Engineer: What surface does this minibinder cover?

Analyst: A mostly helical patch of alanines and leucines, edged with charged residues, on a putative PIN family toxin from unclassified Anaerolineae. All structures and binding effects here are computed predictions, not measurements.

Engineer: The target is: MGRTNLPTRRSKPKYRQSGGKNNMLIVLDTNVLISGLLNPNGVPGQIVKQVLARVIRLAVDRRILGEYHAVTERPHLKINPLDRQTTLAAIDASSLRTDSQPLDLSPKDVIDPKDLPFAEVAVASHAQFLVTGNRKHFGFMQRFNIPVLSPAEFIEKIQDDKIEG

The starting binder, with two helices, is: MRRRRLSRRERRKEREKRRKEKPLYRKFYRLFRGIHAAADAGELSPKQAQKAFLAAVSLQKALLRAIAEAFA

Predicted complex (target, then binder):
């Protein structure tokens, strides 16, 4: 029973998302990463653990990775340095590196220009979610069909999808 | 008093610590990449890849702890 020569016209997304059981692709706001490193047993910490377990994959670019490294190094945040280094090495190695383009936005849409890399990467990577504690800054994402969820909403969503968790 | 000397000594310790940490970071970066690639190729199941990734995280943390203790 051989494999048939099926037409190879199957258009696949660039990311390997085929269901809810494999790597889910998201864009993660830096503040959620910080919160997860500060409180590993809280909701943001659960998200970081799932990244480290390869349940969740992050989409990033150079700007986002640079921000992750710079902000988590700040001494006043009191992030555990061992947790920081291990988490950043895993993120650097396992994240989907994304080339993006500026979004078609009016100046009124952009509350904080520092949010743009996250939005741009989310659209370009076809991320399933953008996860942030500051959802009001990303109202314009509705036009690009990328759901924006708080950490709590995100964890609830993936737990409901798994059922029987 | 000798505040200048303590500050220079502390900076020297920090440079030495970073010198040891940088090669470790690169080694674990390559290890994580290898696990990810093996999972993508189907050589590891998702569950096997998860276990391997978490084990590598734990090992890196233990080695970083050993370095930190040497410079405490």
């Amino acid at each position: 029973m051989g494999r048939t020569n099926l037409p190879t016209r199957r258009s696949k997304p660039k990311y390997r998302q085929s269901g809810g059981k494999n790597n889910m692709l998201i864009v993660l706001d830096t503040n959620v990463l910080i919160s997860g490193l500060l409180n590993p047993n809280g909701v943001p910490g659960q998200i970081v653990k799932q990244v480290l377990a390869r349940v969740i994959r992050l989409a990033v670019d150079r700007r986002i990775l640079g921000e992750y490294h710079a902000v988590t190094e700040r001494p006043h945040l009191k992030i555990n340095p061992l947790d920081r280094q291990t988490t950043l090495a895993a993120i650097d190695a396992s994240s989907l590196r994304t080339d993006s383009q500026p979004l078609d936005l009016s100046p009124k849409d952009v509350i904080d220009p520092k949010d743009l890399p996250f939005a741009e990467v989310a659209v370009a990577s076809h991320a399933q979610f953008l996860v942030t504690g500051n959802r009001k800054h990303f109202g314009f994402m509705q036009r690009f069909n990328i759901p924006v969820l708080s950490p709590a909403e995100f964890i609830e969503k993936i737990q409901d999808d798994k059922i029987e968790g | 008093m000798r505040r200048r000397r303590l500050s220079r000594r502390e900076r020297r310790k920090e440079r030495e610590k970073r010198r040891k940490e940088k090669p470790l970071y690169r080694k674990f970066y390559r290890l994580f990449r290898g696990i990810h690639a093996a999972a993508d190729a189907g050589e590891l199941s998702p569950k096997q890849a998860q276990k391997a990734f978490l084990a590598a995280v734990s090992l890196q943390k233990a080695l970083l702890r050993a370095i930190a203790e040497a410079f405490a």

Mutations always name binder residues, and the best design so far is our reference. What about Y29R/A68H? Y29, in the first helix, lies against target D92 and A93; A68, in the second, has no steady partner.

Analyst: It scores above the start and becomes the reference. R29 keeps both contacts, while H68 reaches target P81 and L82. Extending the interface may help, though neither mutation is isolated.

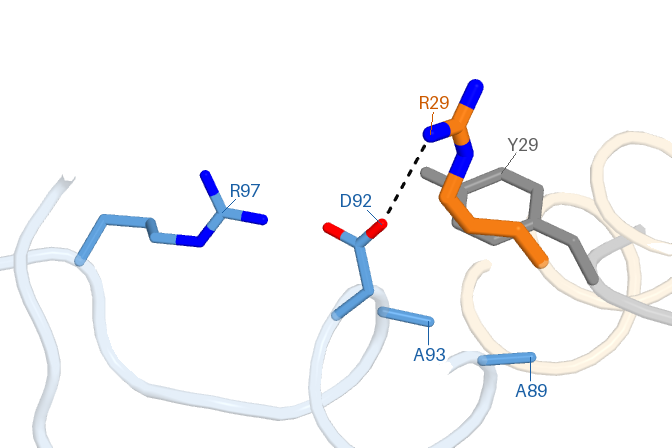
Y29R near target D92 and A93, with the old side chain gray, the new orange and target residues blue. Here and below, any dashes link polar atoms that lie close in one sampled model; some don't hold up in repeat predictions, and the text doesn't count them.

Engineer: H36 hydrogen-bonds to target R54 and R57, and Q50 to target A53's backbone. What does H36E/Q50H do?

Analyst: It scores about level, so the reference stays. In a shifted pose, E36 only grazes target R54 and H50 meets target A53 and V55, perhaps an even trade.

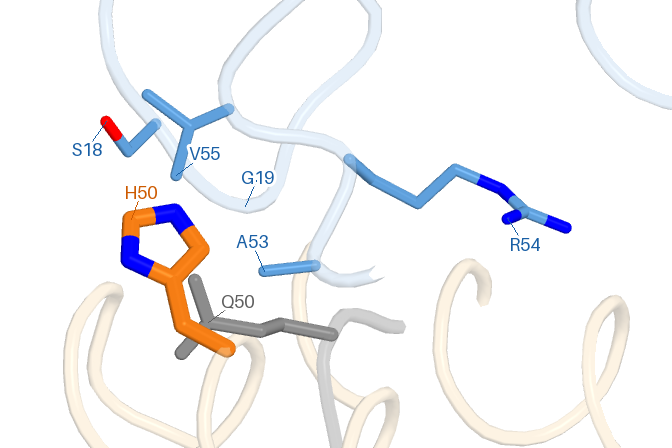
Q50H beside target A53 and V55.

Engineer: And E21L/A41G/V57L/K61H? E21 hydrogen-bonds to target Q85, V57 brushes target L52 and T86, and K61 pairs with target D83.

Analyst: This candidate scores far below the reference, with no reliable placement. Removing a salt bridge and a hydrogen bond together could explain that.

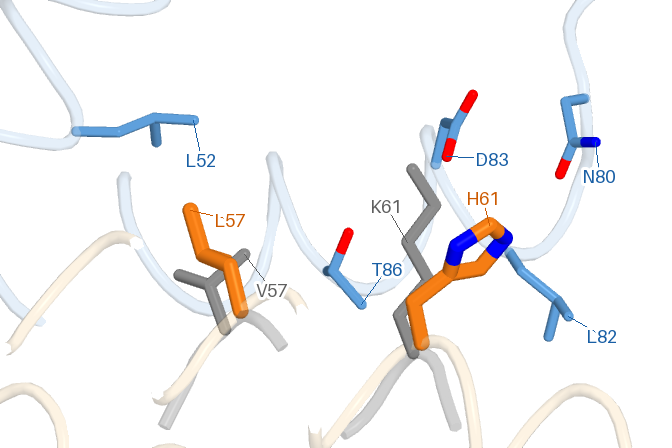
K61H and V57L near target L52, D83 and T86.

Engineer: R18N/L44Y/P46L/F53H changes R18, paired with target E73, and F53, nestled among target L52, R54, A90 and S94.

Analyst: It scores far below, and its pose is uncertain. Histidine may be too polar for that largely hydrophobic site, but the other mutations cloud the cause.

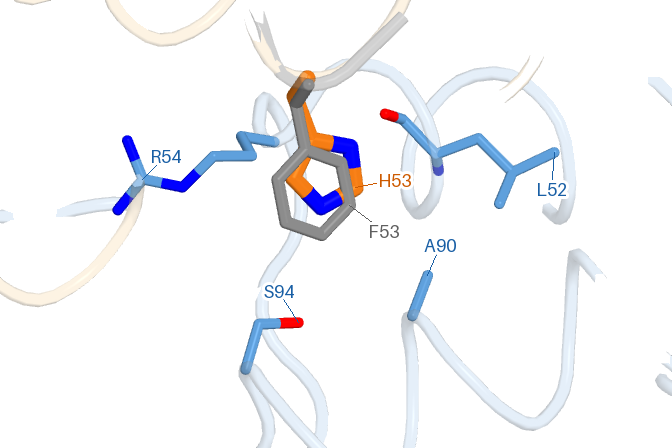
F53H among target L52, R54, A90 and S94.

Engineer: What of R29K/A39L/L54Q/Q60N? R29 touches target D92 and A93, A39 skims target R54, L54 covers target L52 and A53, and Q60 meets target T86.

Analyst: It scores below the reference. K29 gains a salt bridge to target D92 and N60 hydrogen-bonds to target Q85 and T86, but Q54 loses contact. The polar gains may not repay the lost hydrophobic packing.

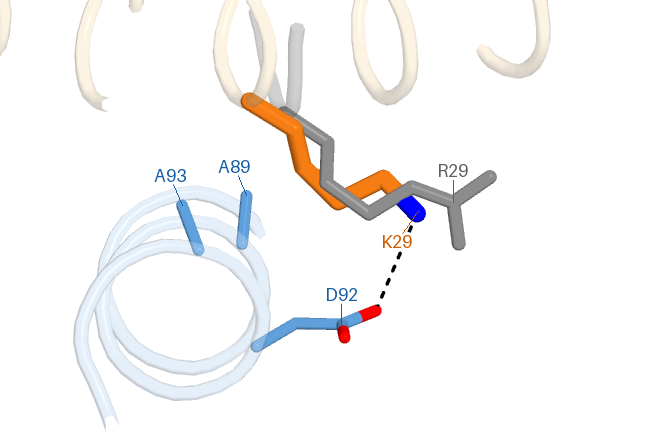
R29K beside target A89, D92 and A93.

Engineer: In D40M/V57Q, D40 has no steady partner and V57 lightly touches target L52 and T86.

Analyst: The pair scores far below, without a dependable pose. Possibly glutamine is too long and polar for valine's space.

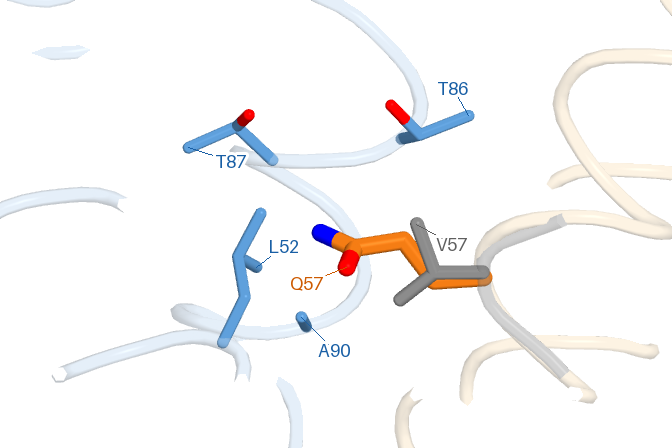
V57Q, overlaid on the reference pose, near target L52 and T86.

Engineer: How about F32L/R33E/P46A/A49M? F32 covers target A89, A90 and A93, R33 touches target A93, and A49 meets target R54.

Analyst: That scores far below the reference. The replacements keep those contacts, so they explain little, although binder Y25 loses hydrogen bonds to target H69 and L88.

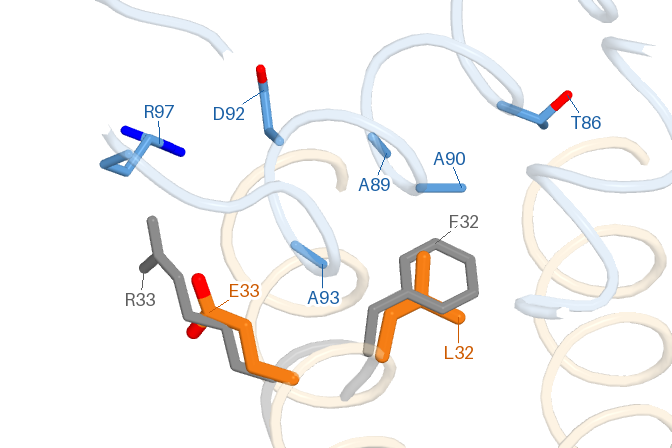
F32L and R33E near target A89, A90 and A93.

Engineer: R18H/E21L/A39D/D40W alters first-helix residues: R18 pairs with target E73, E21 bonds to target Q85, and A39 grazes target R54.

Analyst: It scores far below, with no trustworthy pose. Lost polar contacts or tryptophan's bulk might be responsible.

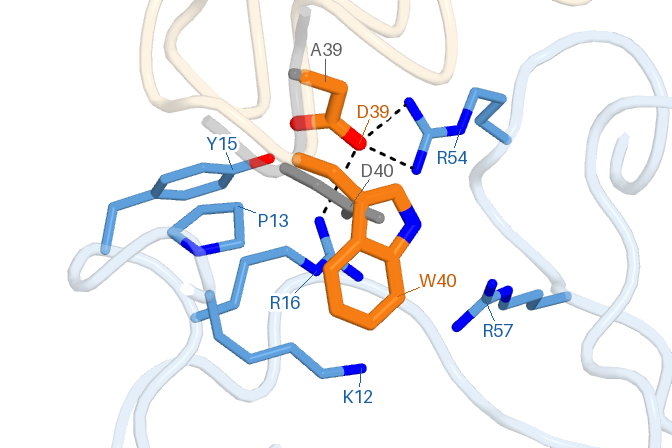
D40W and A39D near target R54 and R57.

Engineer: And F32L/A39D/G42L/K61D? F32 covers the target's alanines, A39 skims target R54, G42 sits in the connecting loop, and K61 pairs with target D83.

Analyst: This scores far below too, and cannot be placed reliably. Aspartate at 61 could repel target D83, and replacing glycine could strain the loop.

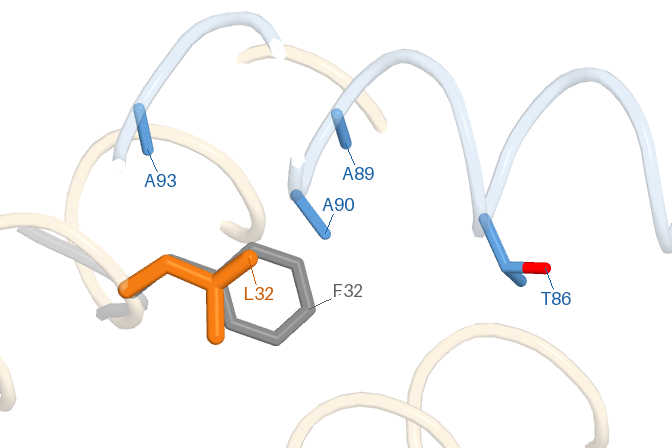
F32L, overlaid on the reference pose, near target A89, A90 and A93.

Engineer: What happens with E21P/L54T? E21 bonds to target Q85; L54 rests on target L52 and A53.

Analyst: It scores far below, leaving the pose unresolved. Proline may disrupt the first helix, while threonine offers less hydrophobic surface than leucine.

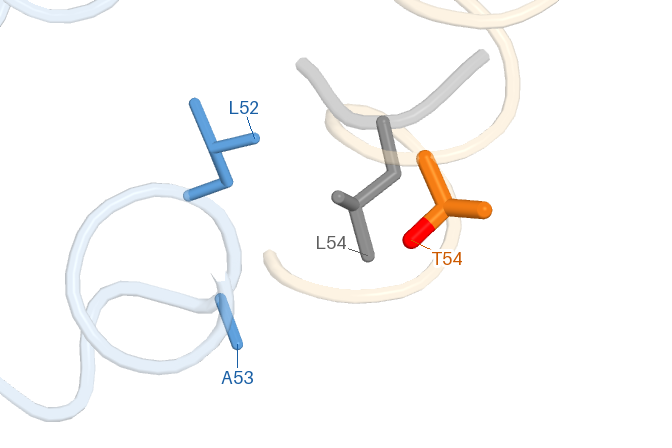
L54T beside target L52 and A53.

Engineer: D40E/L64Y changes the unpartnered D40, plus L64, which lies against target L82 and Q85.

Analyst: The candidate scores below the reference. E40 brushes target S18 and Y64 keeps leucine's partners, but binder K61 loses target L82. The larger ring may crowd its neighbor.

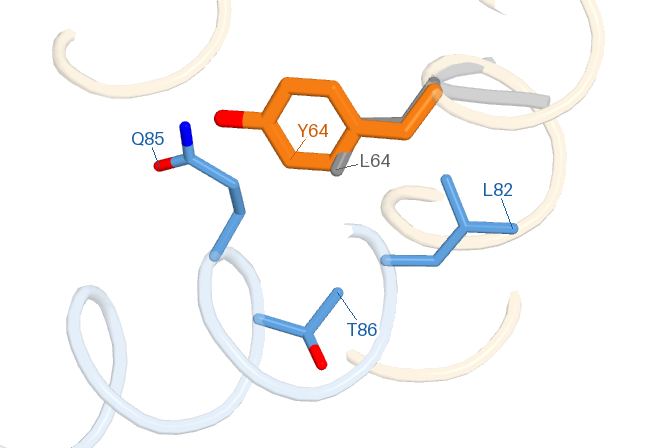
L64Y near target L82 and Q85.

Engineer: And D40E/H68S, where H68 rests on target P81 and L82?

Analyst: That scores far below. Neither new residue holds a contact. Both this candidate and the previous one carry D40E, so the larger drop suggests histidine's reach matters.

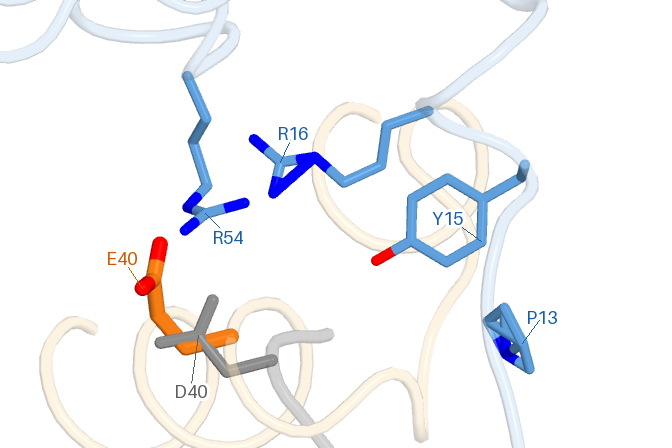
D40E near target Y15, R16 and R54.

Engineer: V57Q/Q60E changes two second-helix residues touching target T86, V57 only lightly.

Analyst: It scores far below, with no credible pose. V57Q again accompanies a large drop, though glutamate near target D83 could also contribute.

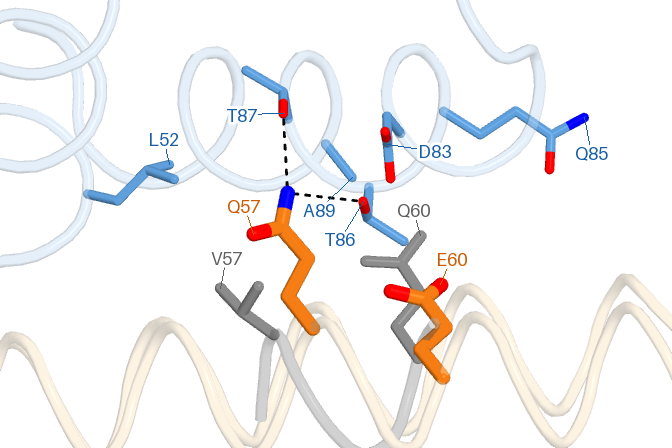
V57Q and Q60E near target L52, D83 and T86.

Engineer: What about Q50H/Q60Y? Q50 bonds to target A53's backbone, and Q60 touches target T86.

Analyst: It scores above the reference and replaces it. H50 has no steady contact, while Y60 spans target Q85 and T86. Since Q50H appeared in a level candidate, tyrosine's broad ring is the likelier contributor.

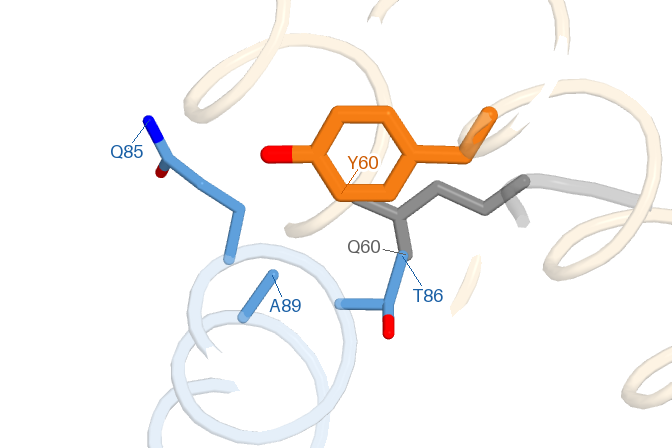
Q60Y beside target Q85, T86 and A89.

Engineer: And Y25L/V57S? Y25 now hydrogen-bonds to target H69, D92 and the L88 backbone, and lies against target A89. V57 touches target T86.

Analyst: The pair scores far below the new reference. L25 only grazes target A89, and S57 skims target L52 and T86. Both replacements probably fill their sites poorly.

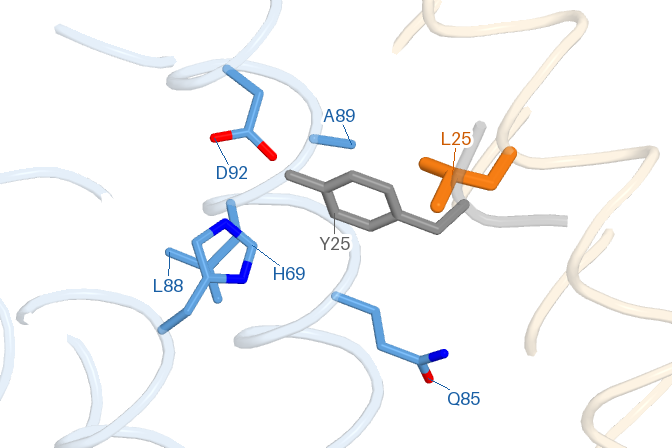
Y25L among target H69, L88, A89 and D92.

Engineer: In R33D/Y60F, R33 currently pairs with target D92, and Y60 covers target Q85 and T86.

Analyst: It roughly ties, and is not kept. The pose shifts, D33 loses contact, and F60 meets target T86 and A89. This suggests the ring at 60 matters more than its hydroxyl.

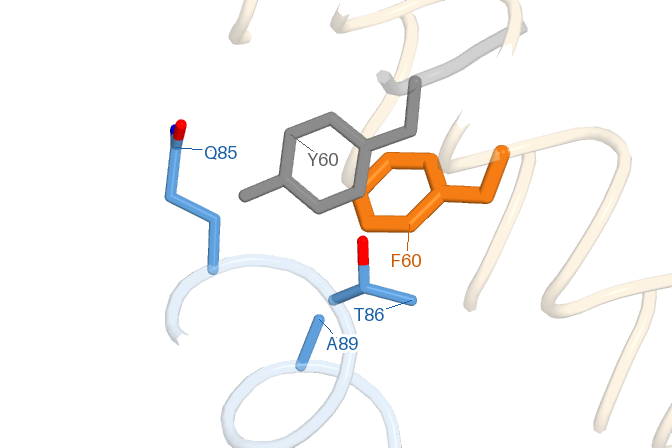
Y60F near target Q85, T86 and A89.

Engineer: How does R4E/Y25F/H36E/L59S fare? Y25 has its hydrogen bonds, H36 lies against target R54, A93 and S94, and R4 and L59 lack partners.

Analyst: About level, so the reference stands. In a shifted pose, F25 rests on target A89 and D92, and E36 forms salt bridges with target R54 and R57. These may offset the lost hydrogen bonds.

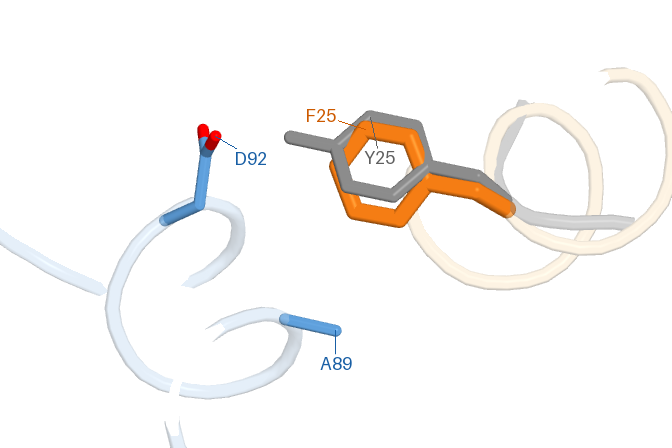
Y25F near target A89 and D92, with the old binder overlaid on the new pose.

Engineer: And F32H/H36E/D40A/L59S? F32 covers target A89, A90 and A93, H36 touches target R54, D40 now pairs with that arginine, and L59 has no partner.

Analyst: This scores above the reference and is kept. The pose shifts: H32 meets target A93 and S94, binder F28 covers target A89 and A90, and E36 takes over the bridge to target R54. A40 and S59 make no steady contact. H36E/L59S also appeared in the preceding tie, so F32H, D40A or the combination may be responsible.

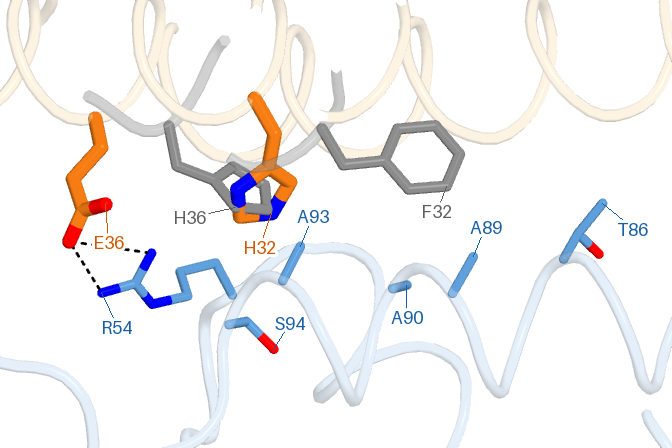
F32H and H36E near target R54, A93 and S94.

Engineer: Which design is best overall?

Analyst: That one, which scores far above the start and has a confidently predicted interface. It carries Y29R/F32H/H36E/D40A/Q50H/L59S/Q60Y/A68H.

Its sequence is: MRRRRLSRRERRKEREKRRKEKPLYRKFRRLHRGIEAAAAAGELSPKQAHKAFLAAVSSYKALLRAIHEAFA

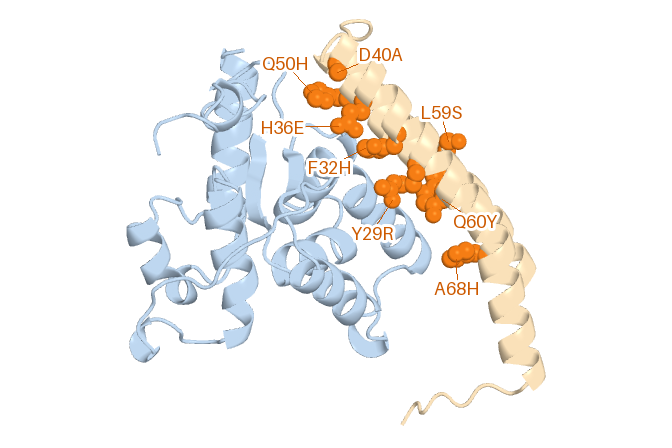
The final complex, target pale blue and binder pale orange, with side chains that differ from the start as orange spheres.

Engineer: What does this target want from a binder?

Analyst: The predictions favor rings at binder 25, 28, 32 and 60, along the target helix from T86 to S94. They favor hydrophobic F53 and L54 over target L52 to R54, with compact V57 nearby, and L64 and H68 around target L82. At the edges, K61 pairs with target D83, E36 pairs with target R54, and E21 hydrogen-bonds to target Q85.

Because mutations came in groups, individual preferences remain inferences. Still, the predictions argue against leucine at 25 or 32, polar residues at 53, 54 or 57, tyrosine at 64, a small residue at 68, and giving up E21 or K61.